The starting design is a 121-residue nanobody that sits against an NAD(P)-binding domain-containing protein from Leotiomycetes, touching it with all three binding loops. Every structure and binding change here is computed by a model that judges predicted interfaces, and none is measured.

Target: MLPIIGFFGATGGCAAACLAYCLREGYTCTALVRNADKLTKLLSAHDISASTIAAQLTVIVGNVKNAEDVRKTLFSNSGSCVDIVISGLGAAPTWKAGALVPSIDDPTVCTEATTLILSTLRAGLGDTPKQKPFIAVISTTGMSEHGRDIPLLYVPLYHWLLKVPHKDKKAMEELIIGAKDEGLIRDYCSVRATLLTDGEELGMGKIRAAVEGEDNLGEGAIGYTISRRDVGLWIFEEIVKKYQVGETTEEGRPVRGIARITY

Starting design: QVQLVESGGGLVQPGGSLRLSCAASGFTFKDYTMNWVRQPPGKGLEWVSDITSNPPVTTYVDSVEGRFTIIRDNDKKMVYLQMTSLKTEDTAVYYCAKDLGLPDIPLFEHEGQGTQVTVSS

Modelled complex:
């Protein structure tokens, strides 16, 4: 039986690519979006037919800060929870006069949405849940506590320009780790990607990946860019396809922990 | 080095149309999301529209939805903004901008001098 996957931030390029892979391969999905037309355009551009969307995708039009919208994304009408949650949430830019970089319109969106997702899971799963979801979140490099995880040329950019987004993404990751530690979720993966391009899918053979705490950070998966299509492919291949409903074996398990990916 | 050169602005009456152009060089154009931003008189920069490359998908700020169309030509390394039903509040310097590619954090470079659009009776 294939896992059921719930998407947050599905109109983000990485999440949309992953969703397209899931639908193409016969998976049943839910997605919470603010704009259904944007999601439809993205999926059509990924060559997903309208008949596939109608058969396999439930679109919830709403807001990640609305508890009922989140609940409808995570739980079926019968009360069954999705097996995998994939979150590609991020803030939108707002430019201020004279600024060299845009302002973040919602500096805590990832933290607030994740808090609501976890509280909704806690309410819907009960004290002895039969099923706990695996949660994958899309994050960014430049946050490692195990040494430098970005190229040296990027250090001024990450230090001065990304403090607010990094705080939000770091707090989101801490919430997910805590949820695993308290037994609310089955496990997690935070997918920390480098700078994203709209480039061609180069394939799994071109993607370098390293899990924090397991690799030599001086040489493992430090790079400059990766395409959004390849981030989506990596999440599909290493998390969605490797997930087994009910049980997890040592081999064929989803990647867990904080994973850094790049070319 | 990244170079973005905007053109096609001018004076137009309300209800009129203009097509802005942006010539890009110095980077792999087809690999990046391209944006239009504008700066109204005495105000800060406002994001207007973007277009991704693979797949090509357009997004617009609400105030221009249905009136403006962003178009890209990867072979010519050009991005365009077709503006119709122009209003006086569309008066601004328009800039073309390349996405920097931060995950879920849209930052971009602005390198050109922009092109002035003035909508006035």
């Amino acid at each position: 039986m294939l896992p059921i996957i719930g998407f947050f931030g599905a109109t983000g390029g990485c999440a949309a690519a992953c969703l397209a892979y899931c639908l193409r391969e016969g998976y049943t999905c839910t997605a919470l979006v603010r704009n259904a037309d944007k999601l439809t355009k993205l999926l059509s551009a990924h060559d997903i037919s309208a008949s596939t969307i109608a058969a396999q995708l439930t679109v919830i039009v709403g807001n990640v800060k609305n508890a009922e919208d989140v609940r409808k994304t995570l739980f079926s009408n019968s009360g069954s929870c999705v097996d995998i949650v994939i979150s590609g949430l991020g803030a939108a830019p707002t430019w201020k006069a004279g600024a060299l970089v845009p302002s973040i319109d919602d500096p805590t969106v990832c933290t607030e949405a994740t808090t609501l997702i976890l509280s909704t899971l806690r309410a819907g799963l009960g004290d002895t849940p039969k099923q706990k979801p695996f949660i994958a979140v899309i994050s960014t490099t430049g946050m490692s506590e195990h040494g430098r995880d970005i190229p040296l040329l990027y250090v001024p950019l990450y230090h001065w320009l990304l403090k607010v987004p990094h705080k939000d993404k770091k707090a989101m990751e801490e919430l997910i780790i805590g949820a695993k530690d308290e037994g609310l979720i089955r496990d997690y993966c935070s997918v920390r990607a480098t700078l994203l391009t709209d480039g061609e899918e180069l394939g799994m053979g071109k993607i370098r990946a390293a899990v924090e705490g397991e690799d030599n950070l001086g040489e493992g998966a430090i790079g400059y860019t990766i395409s959004r299509r390849d981030v989506g492919l990596w999440i599909f291949e290493e998390i969605v396809k490797k997930y087994q409903v009910g049980e997890t074996t040592e081999e064929g398990r989803p990647v867990r922990g904080i994973a850094r990916i790049t070319y | 080095q990244v170079q973005l050169v905007e053109s096609g602005g001018g004076l137009v009456q309300p209800g009129g149309s203009l097509r802005l152009s942006c010539a890009a060089s110095g980077f792999t154009f087809k690999d990046y999301t391209m944006n239009w931003v504008r700066q109204p008189p005495g105000k800060g920069l406002e994001w207007v529209s973007d277009i991704t490359s693979n797949p090509p998908v357009t997004t617009y700020v609400d105030s221009v939805e249905g009136r403006f169309t962003i178009i890209r030509d990867n072979d010519k390394k050009m991005v365009y903004l077709q503006m119709t039903s122009l209003k006086t509040e569309d008066t601004a310097v328009y800039y073309c901008a390349k996405d920097l590619g931060l995950p879920d954090i849209p930052l971009f470079e602005h390198e050109g001098q922009g092109t002035q659009v003035t909508v006035s009776s």

Numbering runs sequentially along each chain, without an antibody scheme. The binder's first two loops gather around target D198 and G199. Its third loop forms salt bridges with target R228 and K169 and lays nonpolar side chains across the neighboring surface. Each mutant is made from, and compared with, the best design so far, called the template.

Binder P55 rests on target A45 and H46, and binder D99 pairs with target R228. Does swapping P to Q at position 55 and D to Q at position 99 do anything to binding?

Prediction: Yes, it weakens it. The mutant cannot be placed confidently. Losing either the charge pair or proline's rigidity could be responsible.

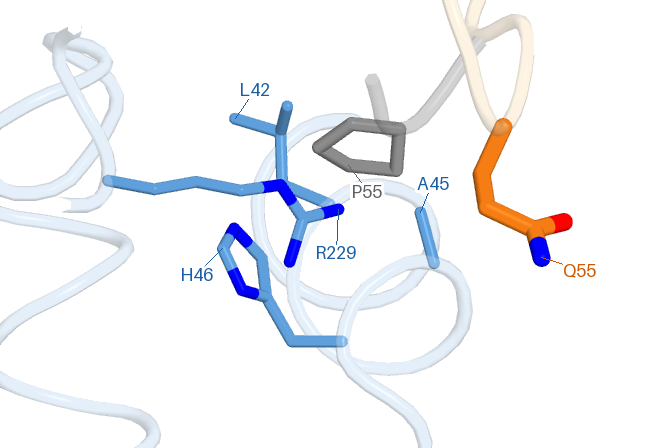
P to Q at position 55 near target L42, A45, H46 and R229, with the old side chain gray, the new orange and target residues blue. Dashes in these pictures mark polar contacts in a single prediction; a bond that most other predictions lack is treated as absent in the text.

Binder N54 hydrogen-bonds to target G199 and R229, while binder L107 touches target P102. Is N to D at position 54, with L to W at position 107, a neutral change?

Prediction: No, it is detrimental. No reliable pose emerges, leaving the added charge and the added bulk both under suspicion.

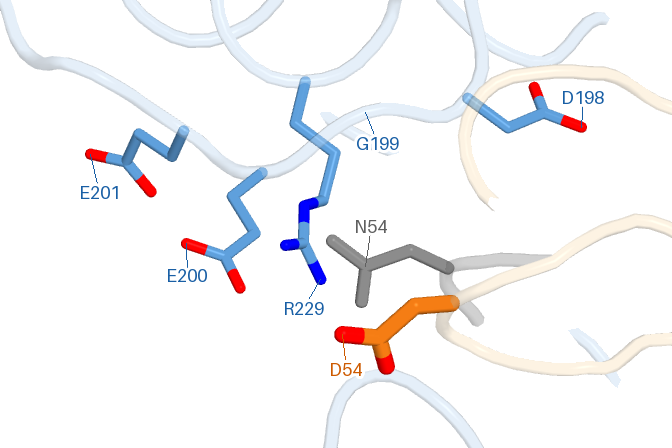
N to D at position 54, near target D198, G199, E200 and R229.

Binder K30 grazes target D198 and E200, and binder L100 grazes target L195. How does binding fare with K to H at position 30 and L to I at position 100?

Prediction: Essentially unchanged. H30 brushes target D198 and I100 brushes target L195, while binder N54 loses a hydrogen bond to target R229. The template stays.

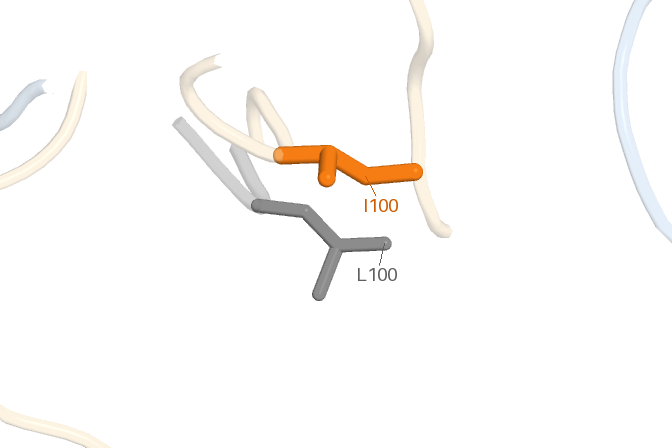
L to I at position 100, with no target residue close enough to draw.

Binder S53 contacts target D198, including through a backbone hydrogen bond, and binder F108 lies against target W95. What affinity change is expected from S to Y at position 53 and F to L at position 108?

Prediction: None to speak of. Y53 finds no steady partner, and binder N54 loses its backbone bond to target R229. L108 still meets target W95, suggesting that this contact needs no aromatic ring.

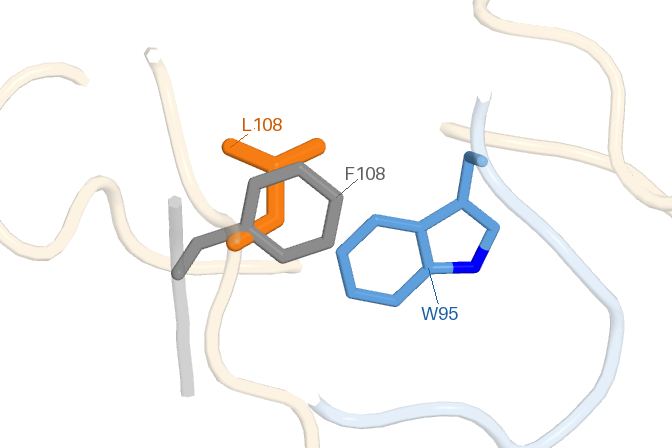
F to L at position 108, beside target W95.

Binder G101 hydrogen-bonds to target L196, backbone to backbone. Is G to E at position 101 worth making?

Prediction: Probably not; binding is expected to fall. The pose is uncertain, but a side chain here may crowd the close approach that glycine allows.

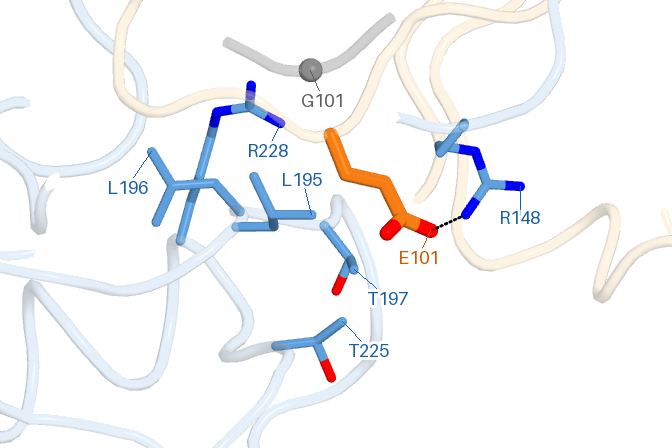
G to E at position 101, near target L195, L196, T197 and R228.

Binder D104 forms a salt bridge with target K169. Does D to E at position 104 strengthen or weaken binding?

Prediction: It strengthens it. The longer side chain gives up the salt bridge and settles against target G88, L89 and I138. Aspartate may fit this spot poorly despite its charge pairing. This mutant becomes the template.

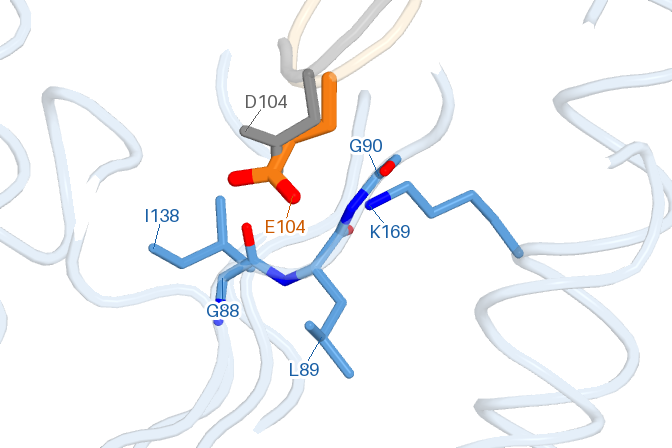
D to E at position 104, among target G88, L89, I138 and K169.

Binder Y32 leans on target T197, and binder I105 on target L162 and P165. Does Y to F at position 32, with I to V at position 105, affect binding at all?

Prediction: Yes, it weakens it. Both swaps are small trims, and without a dependable pose the contacts cannot explain the loss.

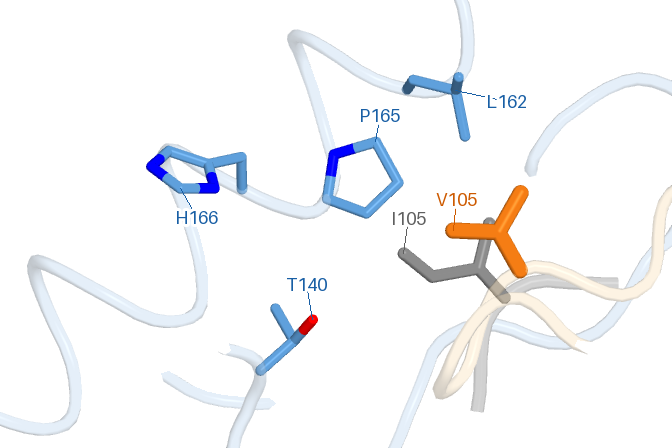
I to V at position 105, near target T140, L162, P165 and H166.

In the template, binder L107 touches target P102 and L161. Is L to I at position 107 neutral for binding?

Prediction: Yes, neutral. I107 meets target V101 instead, apparently trading one nonpolar resting place for a comparable one.

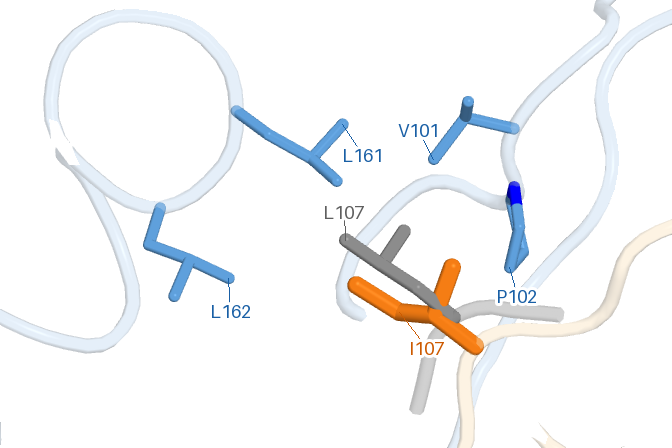
L to I at position 107, near target V101, P102 and L161.

Binder E104 lies against target G88, L89 and I138. What is the binding outcome of E to G at position 104?

Prediction: About unchanged. G104 makes a backbone-to-backbone hydrogen bond with target A91. That may offset the lost packing, or the earlier gain may come mostly from removing aspartate. The template keeps E104.

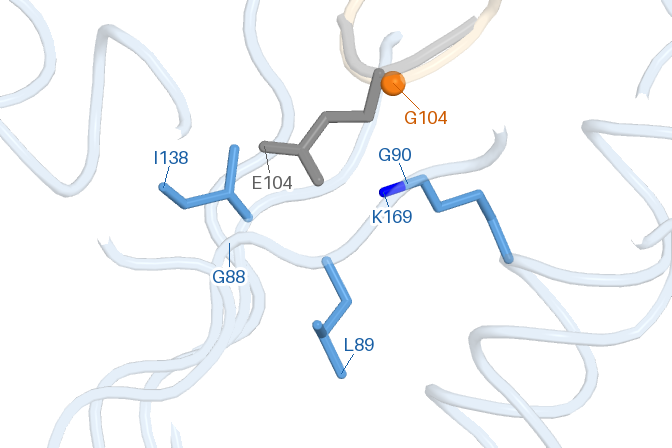
E to G at position 104, near target G88, L89, G90 and I138.

Binder Y32 contacts target T197, and binder V57 contacts target L42. What should happen to affinity with Y to R at position 32 and V to W at position 57?

Prediction: A decrease. The model settles on no trustworthy arrangement. Tryptophan may crowd the target helix, or arginine may be a poor substitute for the ring.

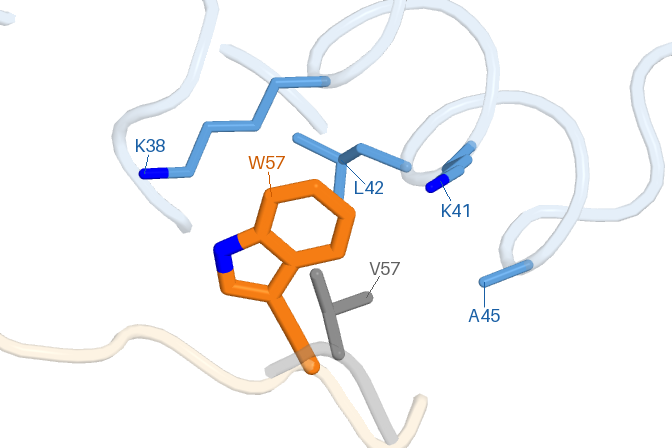
V to W at position 57, beside target K38, K41, L42 and A45.

Binder D99 pairs with target R228, and binder P103 nestles among target T140, A193, T194 and L196. Are D to G at position 99 and P to A at position 103 worthwhile?

Prediction: Probably not; weaker binding is expected. The placement is unresolved, but removing a salt bridge and a rigid ring together could loosen the third loop.

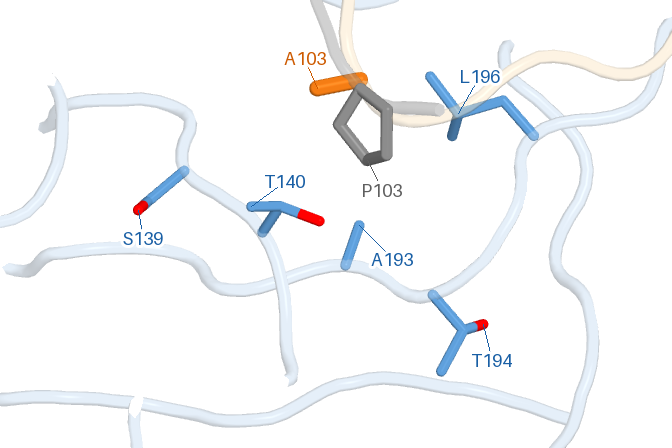
P to A at position 103, among target T140, A193, T194 and L196.

Binder T33 hydrogen-bonds to target D198 through both backbone and side chain. Does T to M at position 33 make binding stronger or weaker?

Prediction: Neither; it stays about the same. M33 only skims target D198, so those bonds appear dispensable, perhaps because neighboring binder residues also hold that aspartate.

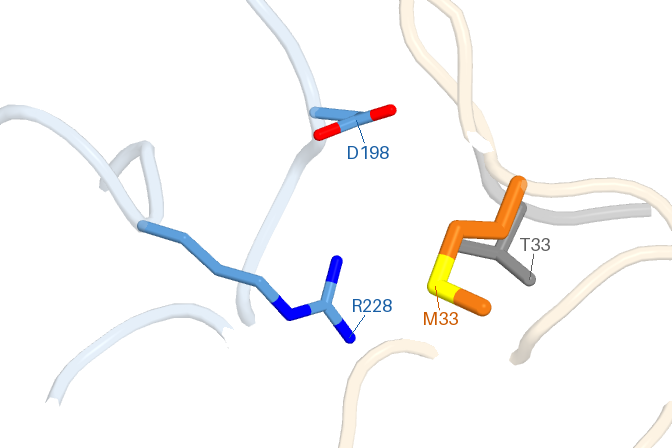
T to M at position 33, near target D198 and R228.

Binder D99 offers its negative charge to target R228. Does D to W at position 99, alone, do anything to binding?

Prediction: Yes, it weakens it. No convincing pose is found. Glutamine, glycine and tryptophan here all appear in poorer mutants, which points to the lost charge, although only tryptophan is tested alone.

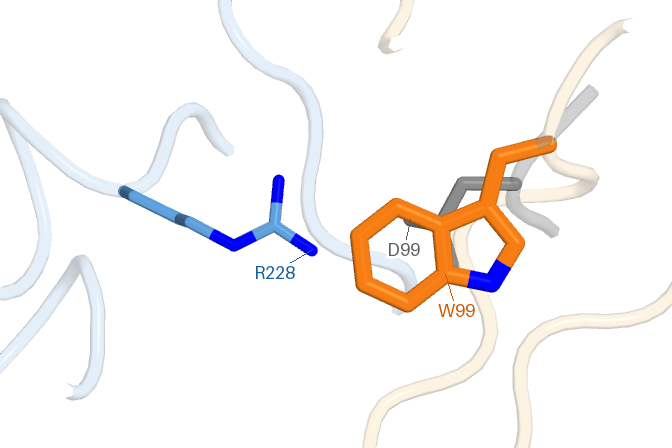
D to W at position 99, beside target R228.

Binder I105 touches target L162 and P165, while binder P106 touches target A91, A92, P93 and I104. Is I to V at position 105, with P to R at position 106, neutral?

Prediction: Yes, neutral. V105 shifts to target P93 and I104, and R106 keeps contact with target P93. Binder E104 gains a hydrogen bond to target T140 and packing against T140 and P165, possibly balancing the losses. Neither swap is kept.

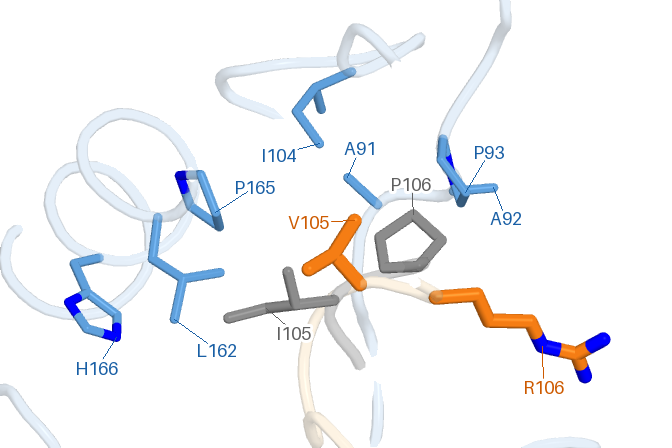
I to V at position 105 and P to R at position 106, near target P93, I104, L162 and P165.

Binder L102 rests on target L162 and L195, and binder I105 on target L162 and P165. How does binding respond to L to Y at position 102 with I to V at position 105?

Prediction: It improves greatly. Y102 fits against target T140, L162, P165 and H166, hydrogen-bonding to the histidine's backbone and side chain. V105 moves to target G90. Binder P103 gains a backbone bond to target K169, while binder L107 leaves target L161. A ring tipped with a hydroxyl plausibly suits this partly polar patch, though neither swap is tested alone. Both enter the template.

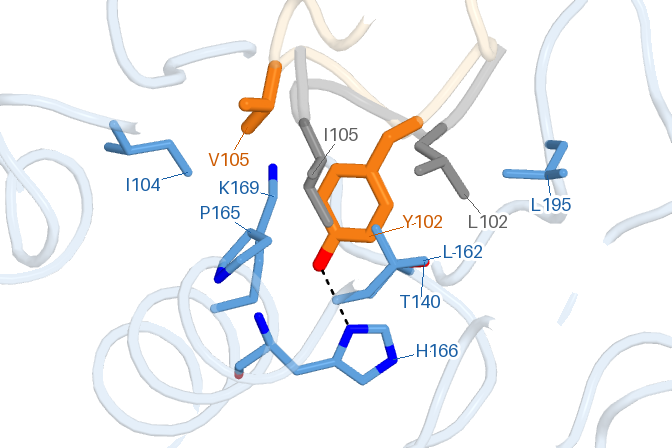
L to Y at position 102 and I to V at position 105, among target T140, L162, P165, H166 and K169.

Binder L100 only brushes target L157, L162, L195 and L196. What affinity change is expected from L to A at position 100?

Prediction: A large decrease. A100 just grazes target L195. Binder Y102 loses its bond to the backbone of target H166, and binder P103 its bond to target K169, although binder Y102 and V105 pick up target L195 and P165, respectively. Leucine may brace the loop in the shape those bonds require.

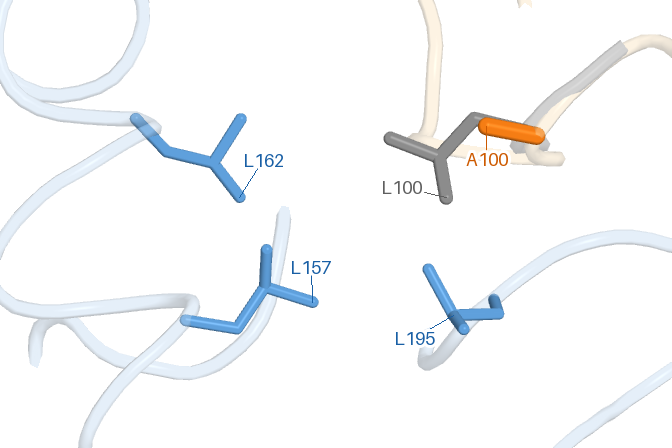
L to A at position 100, near target L157, L162 and L195.

The best design carries D to E at position 104, L to Y at position 102 and I to V at position 105. It is predicted to bind far better than the start, with moderate confidence in its interface.

Final design: QVQLVESGGGLVQPGGSLRLSCAASGFTFKDYTMNWVRQPPGKGLEWVSDITSNPPVTTYVDSVEGRFTIIRDNDKKMVYLQMTSLKTEDTAVYYCAKDLGYPEVPLFEHEGQGTQVTVSS

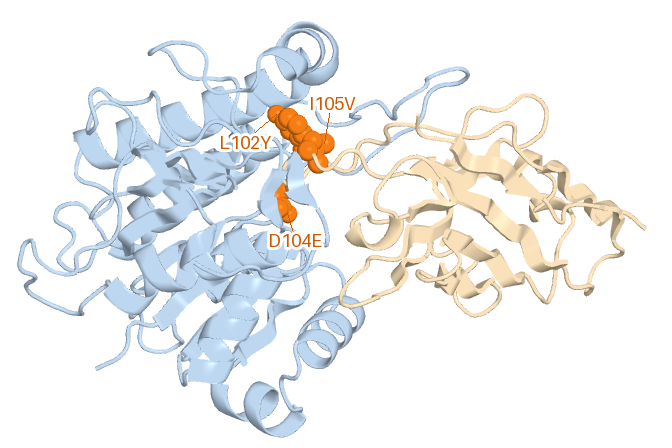
The final complex, with the target pale blue, the binder pale orange and the side chains that differ from the start as orange spheres.

Against this target, the predictions favor a well-supported third loop. That means a negative D99 facing target R228, a bulky aliphatic residue at binder position 100, and G101 close to the backbone of target L196. They favor Y102 together with V105, the tyrosine reaching target H166 while binder P103 sits by target T140. At binder position 104, glutamate is preferred to aspartate, and glycine does about as well as glutamate in the template where it is tried.

Elsewhere, the modelled interface rests on the first two loops' hydrogen bonds to target D198, G199 and R229, and on nonpolar contact with target W95, for which phenylalanine or leucine serves at binder position 108. Binder positions 33, 53 and 106 tolerate the swaps tried. The clearest things to avoid in the binder are tryptophan at 99, alanine at 100 and glutamate at 101. Keeping its Y32, N54, P55, V57 and P103, and avoiding tryptophan at 107, also looks prudent, though that evidence comes only from paired swaps.